# Designing a Minibinder for a Bacteroidota Ester Cyclase

A methionine on one of the target's helices stood amid the binding site, its flexible side chain touched by successive turns of a binder helix. The target was a predicted ester cyclase from Bacteroidota, and its partner was a 65-residue minibinder.

Target sequence: MTHKTVIASSAKEIVLSCVKAINEQDFKIARTFVDDDMQFIGVMGSRDGAQAYFDDMEKMKLKYDVKKAIAEGDDVCLLYDLQISGKTIFGCGWYHVEDEKITSLKVIFDPRPLL

Starting binder: SLREEFARRLYKRLFKEVKEEAKEGMSAEELLDKVESYRAFLRFFNLINDELYEEILDYIRKLKQ

Predicted complex (target, then binder):
């Protein structure tokens, strides 16, 4: 018999907490949810490691409006609108979480509003 | 390539917007901040046109003169 249950943060909670911190431009806090060796995979490029990823994130100043968060085990899909350059674009991110840290992220977005 | 043409179109639109916003009174500092954020986004997705980017920077720098 156990006298208490330890509940770890879910993959969904980890990902949403990271995005919330990014929206607040609190990159110190956002970084705490990300593994140092995180792999970012974009449509046409990639970044190796959390430092490279956050260096770009700090410059982009994206604002996420999360519309849906769907999780299956340690994988999380966010569907969102992004604000960039005065425009709103729809996008999607596939996050993988291990040991309460984001270890990879693959994203796509609809570029048509930017044209 | 289609990627190069796409990047060119995005940067040309950015340049047009920068010129319009400058005429409407946006400061060089505000314009530079917008351009840097957007360029970081475009580079993140491998949409690159450094020639047009430098032309935009040159335009903004001249606004300070």
């Amino acid at each position: 018999m156990t006298h208490k249950t330890v509940i770890a943060s879910s993959a969904k909670e980890i990902v949403l907490s990271c995005v919330k911190a990014i929206n607040e431009q609190d990159f110190k806090i956002a970084r705490t949810f990300v593994d140092d060796d995180m792999q970012f995979i974009g449509v046409m490029g990639s970044r190796d490691g959390a430092q490279a990823y956050f260096d770009d994130m700090e410059k982009m100043k994206l604002k996420y409006d999360v519309k849906k968060a769907i999780a299956e085990g340690d994988d999380v899909c966010l569907l969102y609108d992004l604000q960039i350059s005065g425009k709103t674009i729809f996008g999607c991110g596939w996050y993988h979480v291990e040991d309460e840290k984001i270890t990879s992220l693959k994203v796509i977005f609809d570029p048509r509003p930017l044209l | 390539s289609l990627r190069e043409e796409f990047a060119r179109r995005l940067y040309k639109r950015l340049f047009k917007e920068v010129k319009e916003e400058a005429k409407e009174g946006m400061s060089a500092e505000e314009l530079l901040d917008k351009v840097e954020s957007y360029r970081a986004f475009l580079r993140f997705f491998n949409l690159i046109n450094d020639e047009l980017y430098e032309e935009i920077l040159d335009y903004i720098r001249k606004l300070k003169q």

Every structure and binding outcome described here was computed, not measured.

That methionine, target Met60, met Ser37, Ala40, Phe41 and Phe44 of the binder's second helix. Binder Phe45 lay against the target's strands, while the binder's first helix covered target Leu114 and Leu115. Each new design was made from the best so far, called the incumbent, and compared with it.

## Design 1: F44R

The change F44R left the predicted stability of the complex about the same. Binder Phe44 had rested against target Phe40, Arg47, Tyr53, Asp56 and Met60. Arginine gave up target Arg47 and Tyr53, while binder Ser37 gained a hydrogen bond to the backbone of target Met60, perhaps offsetting the loss. The starting binder remained the incumbent.

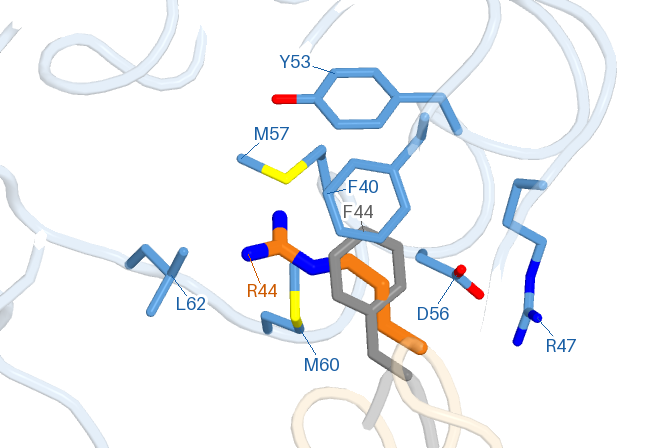
F44R is shown near target Phe40, Asp56 and Met60, with the old side chain gray, the new one orange and target residues blue. Throughout, dashed lines are the polar contacts of just the one model drawn; some don't hold up in repeat predictions, and the text doesn't count them.

## Design 2: R9Q, A40M, N46D

Together, R9Q, A40M and N46D were predicted to destabilize the complex. Binder Arg9 had only grazed target Leu115, but binder Ala40 had sat against target Lys59 and Met60, and binder Asn46 had hydrogen-bonded to the backbone of target Met44. The variant could not be placed reliably on the target, so the cause remained unresolved.

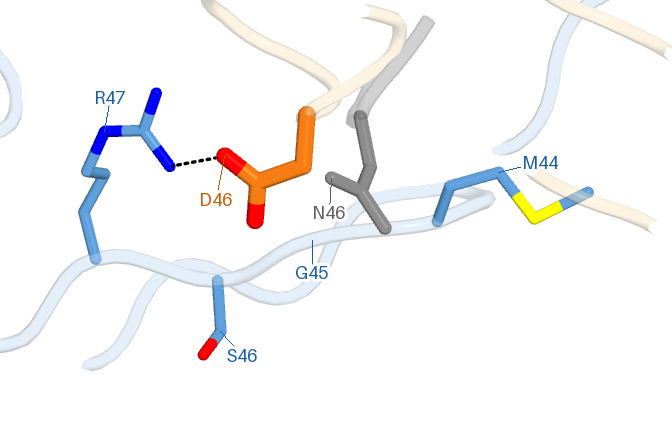
N46D is shown beside target Met44, Gly45, Ser46 and Arg47.

## Design 3: R13E, S37V, F44S

The set R13E, S37V and F44S also destabilized the modelled complex, leaving its geometry uncertain. It reversed the charge of binder Arg13, which had hydrogen-bonded to the backbone of target Leu114 and Leu115. It also removed the hydroxyl of binder Ser37 and the ring of binder Phe44. Any of these losses could have mattered.

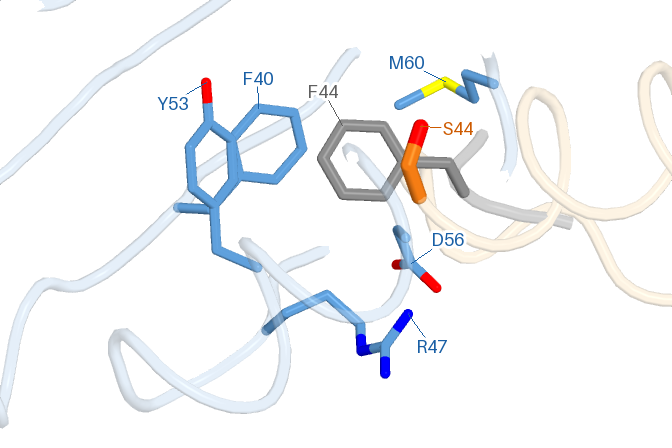
F44S is shown among target Phe40, Tyr53, Asp56 and Met60.

## Design 4: R3Q, K34L, F44M

With R3Q, K34L and F44M, predicted stability was essentially unchanged, and the incumbent stayed. Binder Gln3 still touched target Met44, while binder Leu34 scarcely reached target Ser85, where lysine had packed. Methionine at binder position 44 exchanged contact with target Arg47 for target Met57. Gains and losses may have cancelled, or each may have been small.

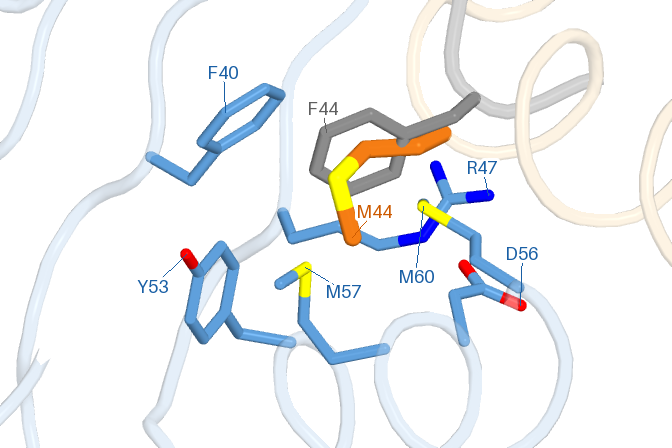
F44M is shown with target Phe40, Tyr53, Met57 and Met60.

## Design 5: F6W, R13D, F44M

Combining F6W, R13D and F44M was predicted to destabilize the complex, and no dependable bound arrangement emerged. Because F44M had been tolerated in Design 4, suspicion fell on the binder's first helix. Tryptophan might have crowded target Pro111 and Leu115, and aspartate could not donate the hydrogen bonds that arginine had offered the target backbone.

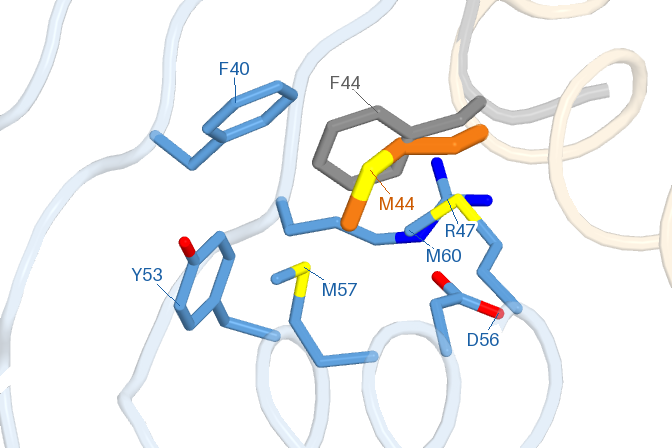
F44M is shown near target Arg47, Asp56, Met57 and Met60.

## Design 6: F45Q

The single change F45Q was predicted to stabilize the complex. Binder Phe45 had lain against target Gly42, Val43, Val107 and Phe109. Glutamine kept the contact with target Phe109 and hydrogen-bonded to the backbone of target Val43 and Met44. Further hydrogen bonds linked binder Arg3 to the backbone of target Met44, and the backbone of binder Phe44 to target Arg47.

A surface lined with nonpolar side chains can still expose polar backbone groups. An amide can pair with these where a phenyl ring cannot, which probably explained the gain. F45Q was carried forward in the new incumbent.

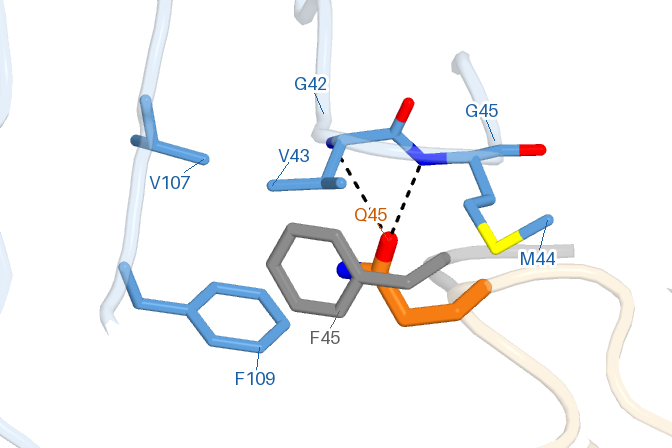
F45Q is shown beside target Gly42, Val43, Met44 and Phe109.

## Design 7: R13K, F41M, Q45H

The changes R13K, F41M and Q45H strongly destabilized the predicted complex. In the incumbent, binder Phe41 had nestled among target Met60, Ile84, Phe109 and Leu114, while binder Arg13 and Gln45 had bonded to the target backbone. Each replacement was chemically modest but altered shape or reach. Without a trustworthy model of the pair, the damage could not be traced.

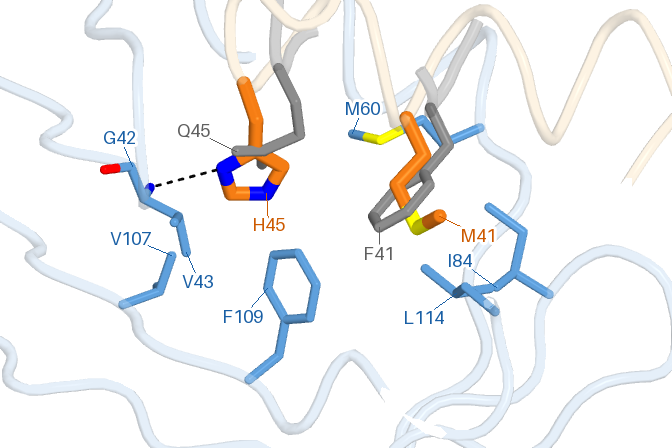
Q45H and F41M are shown with target Val43, Met60, Ile84 and Phe109.

## Design 8: E36L, Y38M, F44M

Together, E36L, Y38M and F44M were predicted to stabilize the complex greatly. Binder Leu36 merely brushed target Lys59, where glutamate had made no lasting contact. Binder Met38 kept tyrosine's contacts with target Ser85 and Leu114, traded target Lys87 for the nonpolar Ile84, and made a backbone hydrogen bond to Ser85. Binder Met44 settled among target Phe40, Tyr53, Asp56, Met57 and Met60.

Flexible methionines may have followed this surface better than rigid rings, although this design alone could not apportion the credit. All three changes passed into the new incumbent.

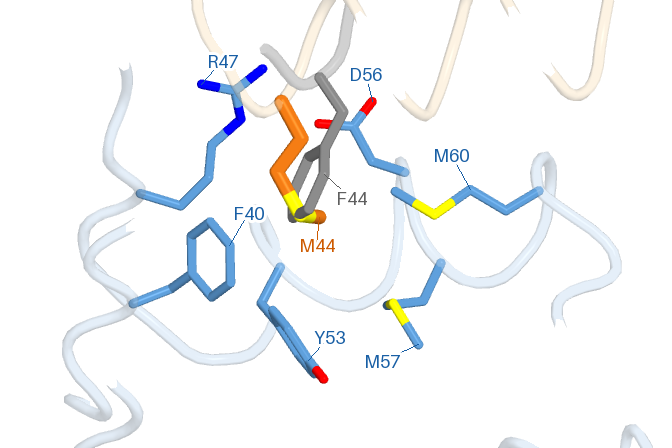
F44M is shown amid target Phe40, Tyr53, Asp56, Met57 and Met60.

## Design 9: S37V, R43H, M44W

Introducing S37V, R43H and M44W sharply destabilized the computed complex. Binder Val37 reached target Ile84 but lost serine's hydrogen bond to the backbone of target Met60. Binder His43 replaced a salt bridge to target Asp56 with a hydrogen bond, and binder Met38 lost its hold on target Ser85. Tryptophan touched the same residues as methionine had, though its bulk may have fitted them less comfortably.

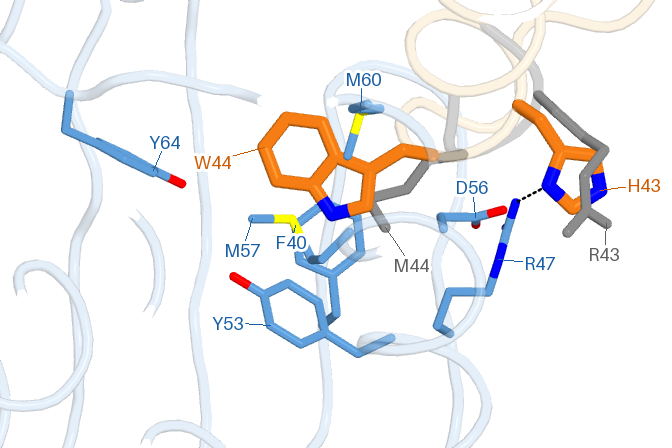
M44W and R43H are shown near target Phe40, Arg47, Tyr53 and Asp56.

## Design 10: M44F

On its own, the reversion M44F was predicted to destabilize the complex greatly. Phenylalanine kept all of methionine's neighbors and added target Arg47, yet binder Ser37 lost both its packing and its hydrogen bond with target Met60. The ring may have kept the neighboring turns from seating properly. Methionine thus mattered in this incumbent, though the neutral Design 4 suggested that its advantage depended on the surrounding sequence.

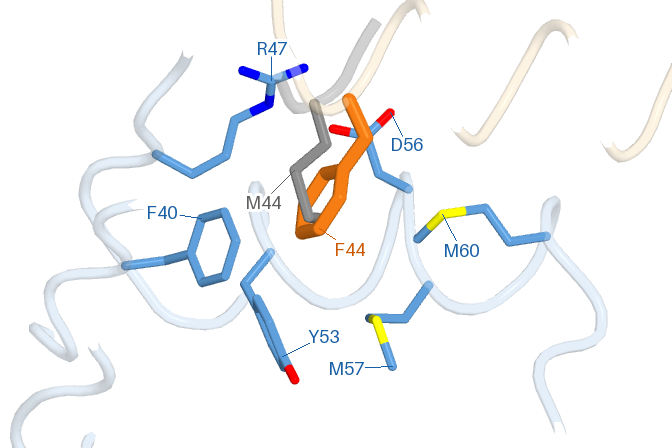
M44F is shown with target Phe40, Arg47, Met57 and Met60.

## Design 11: M38Y, Q45Y, N46W

The combination of M38Y, Q45Y and N46W markedly destabilized the modelled complex. Binder Tyr38 lost target Ile84 and the backbone hydrogen bond to target Ser85. Binder Tyr45 reached target Phe40 and Val107 but surrendered glutamine's bonds to the target backbone. Binder Trp46 engaged target Gly45 and Ser46, where asparagine had made little contact. The added aromatic packing apparently did not repay what was lost.

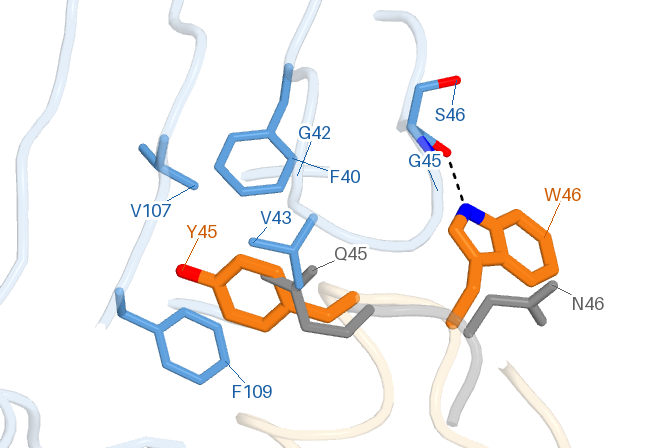
Q45Y and N46W are shown beside target Gly42, Gly45, Ser46 and Phe109.

## Design 12: E20Q

The change E20Q made no appreciable difference to predicted stability and was not kept. Neither glutamate nor glutamine at this position in the binder's first helix made sustained contact with the target, so removing the charge presumably had little to disturb.

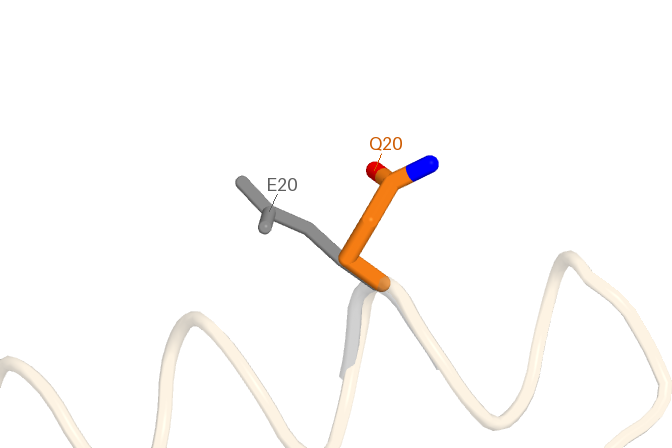
E20Q is shown with no target residue close enough to be drawn.

## Design 13: A40K

The lone change A40K was predicted to destabilize the complex severely. Lysine touched target Lys59 and Met60 as alanine had, but the salt bridge between binder Arg43 and target Asp56 disappeared. A long, positive side chain beside target Lys59 plausibly brought both repulsion and crowding. Alanine was retained.

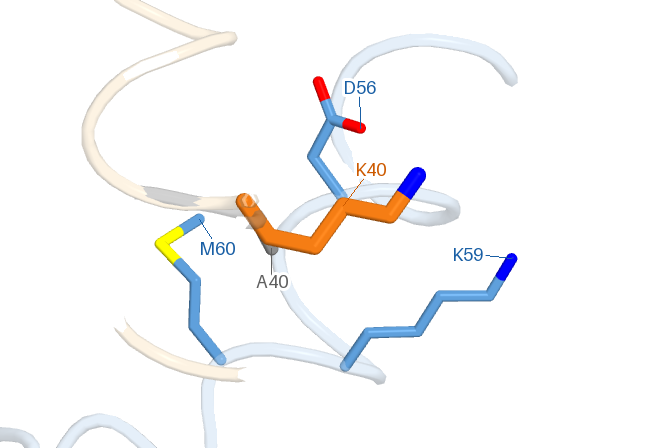
A40K is shown next to target Asp56, Lys59 and Met60.

## Design 14: S37P, R43D, N46G

Jointly, S37P, R43D and N46G were predicted to stabilize the complex. Binder Pro37 gave up serine's hydrogen bond but packed against target Ile84 as well as Met60. Binder Asp43 hardly touched target Arg47, ending the close approach of positive charges at the cost of the salt bridge to target Asp56. Binder Gly46, like asparagine, only skimmed the target.

Elsewhere, binder Phe6 gained target Pro111 and binder Leu10 gained target Leu115, but those contacts had also appeared in rejected designs. Relief of repulsion or proline's compact fit seemed likelier explanations, though neither was isolated. This design became the incumbent with all three changes.

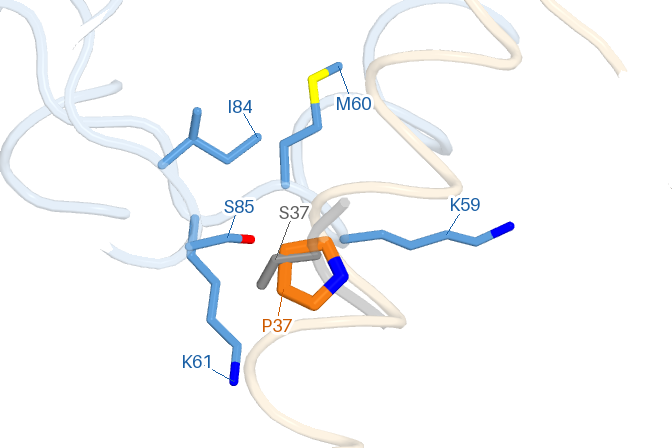
S37P is shown near target Lys59, Met60, Ile84 and Ser85.

## Design 15: R3Q, E17D, Q45F

With R3Q, E17D and Q45F, the predicted complex was strongly destabilized. Binder Gln3 lacked arginine's hydrogen bond to the backbone of target Met44, and the shorter binder Asp17 lost the salt bridge to target Lys87. Binder Phe45 gained nonpolar neighbors but forfeited bonds to the backbone of target Val43 and Gly45. This agreed with Design 6, although the lost salt bridge could also have contributed.

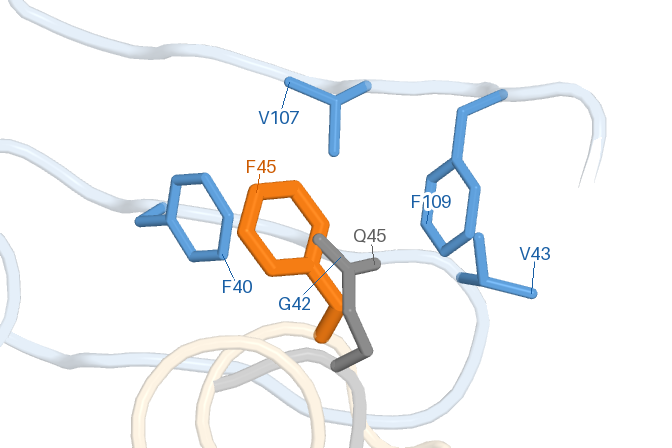
Q45F is shown with target Phe40, Val43, Val107 and Phe109.

## Design 16: F6Y, L10M, M38Q

The changes F6Y, L10M and M38Q produced a large predicted destabilization. Binder Tyr6 preserved the contacts with target Pro111 and Leu115, but binder Met10 let go of target Leu114 and Leu115. Binder Gln38 kept target Leu114 while losing Ile84 and Ser85. Poorer coverage of this largely nonpolar patch was a reasonable explanation, since glutamine resembles methionine in length but is much more polar.

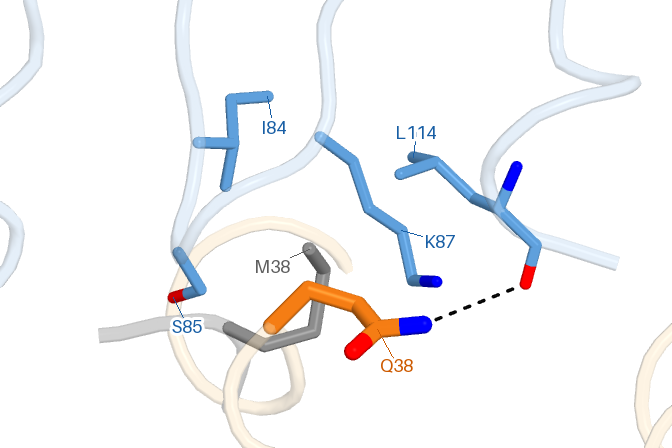
M38Q is shown beside target Ile84, Ser85, Lys87 and Leu114.

## Design 17: F6L, V18A, Q45H

After F6L, V18A and Q45H, computed stability stayed roughly level, and the incumbent stood. Binder Leu6 lost target Pro111 and only grazed Leu115, while binder position 18 remained out of contact. Binder His45 preserved the hydrogen bond to the backbone of target Val43 and the packing with target Phe109. Histidine thus seemed able to do glutamine's job, pointing toward R13K or F41M as the trouble in Design 7, albeit in a different background.

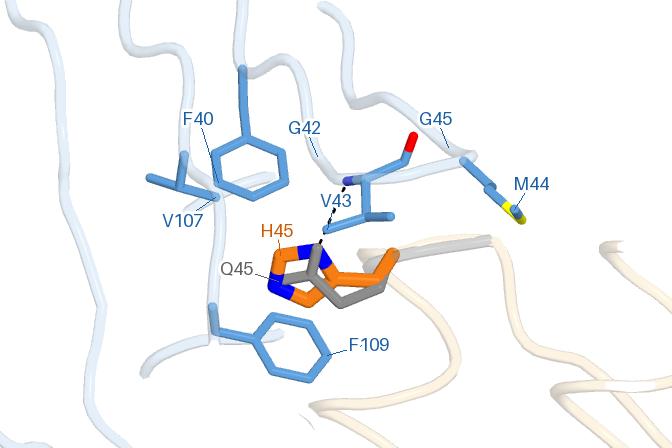
Q45H is shown near target Val43, Met44, Gly45 and Phe109.

## Design 18: R13D, F41R, G46N

The set R13D, F41R and G46N was predicted to destabilize the complex greatly, and it yielded no credible bound structure. Binder Phe41 had been surrounded by target Met60, Ile84, Ile89 and Phe109, where burying a charged arginine would probably be costly. Aspartate also removed the hydrogen-bond donors of binder Arg13. Asparagine at binder position 46 had served in earlier incumbents and was the least likely main cause.

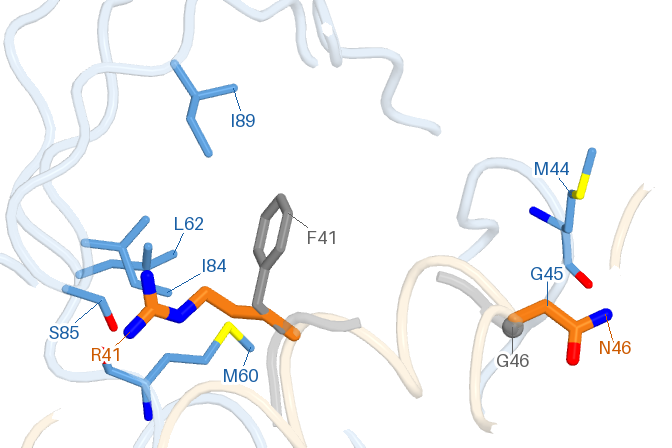
F41R and G46N are shown on the incumbent's pose, near target Met44, Met60, Ile84 and Ile89.

## Design 19: R3Q

Tested alone, R3Q left predicted stability about the same and was not adopted. Glutamine still lay against target Met44 but lost arginine's hydrogen bond to its backbone. That bond appeared dispensable, so the loss in Design 15 more likely came from Q45F, E17D or the combination.

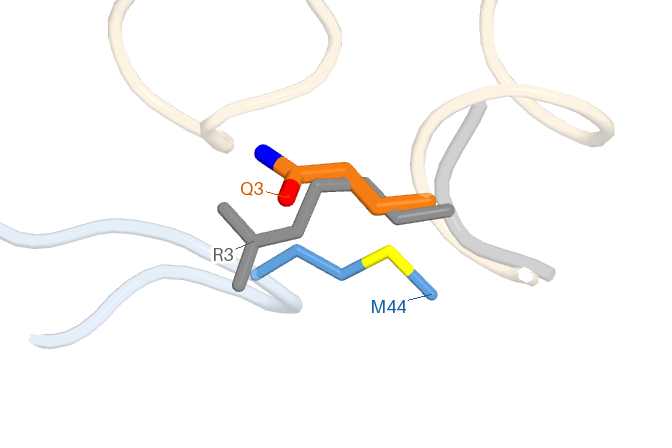
R3Q is shown beside target Met44.

## What the target wants from a binder

Design 14 was the best overall, with a complex predicted to be far more stable than the starting one. It carried E36L, S37P, Y38M, R43D, F44M, F45Q and N46G.

Final binder: SLREEFARRLYKRLFKEVKEEAKEGMSAEELLDKVLPMRAFLDMQGLINDELYEEILDYIRKLKQ

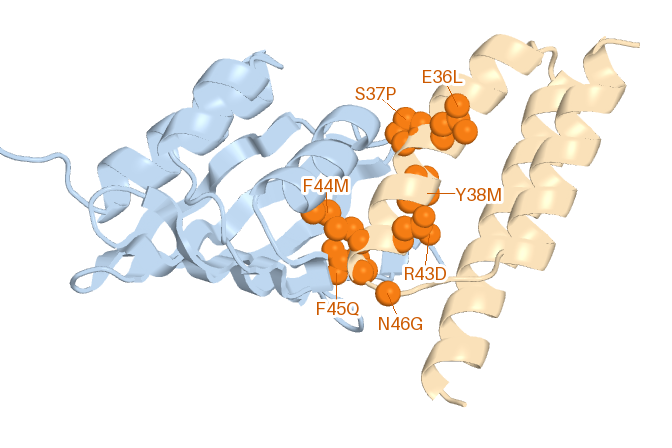
The whole final complex is shown with the target pale blue, the binder pale orange and the side chains that differ from the start as orange spheres.

The predictions favored a nonpolar face on the binder's second helix, fitted around target Met60 and Ile84, with a polar residue at its end. Single changes supported three choices in the binder: flexible methionine over phenylalanine at position 44, at least in the later background; small alanine over lysine at 40; and glutamine at 45, where it could hydrogen-bond to the target backbone. Histidine also appeared acceptable at 45. Support for binder Pro37, Met38, Phe41 and Asp43 came only from combined changes and was less certain.

On the first helix, the favored designs kept binder Phe6 and Leu10 against the target's Pro111, Leu114 and Leu115 patch, binder Arg13 bonded to the target's terminal backbone, and binder Glu17 paired with target Lys87. Every design that replaced binder Arg13 or Phe41 lost predicted stability, although neither was changed alone. Binder positions 3, 6, 18 and 20 each tolerated a substitution.

The predictions argued against lysine at binder position 40, phenylalanine or tyrosine at 45 and large aromatic rings at 44, and more tentatively against tyrosine or glutamine at 38 and a charge at 41. They favored side chains matched to the local shape and polarity over those that simply touched more of the target.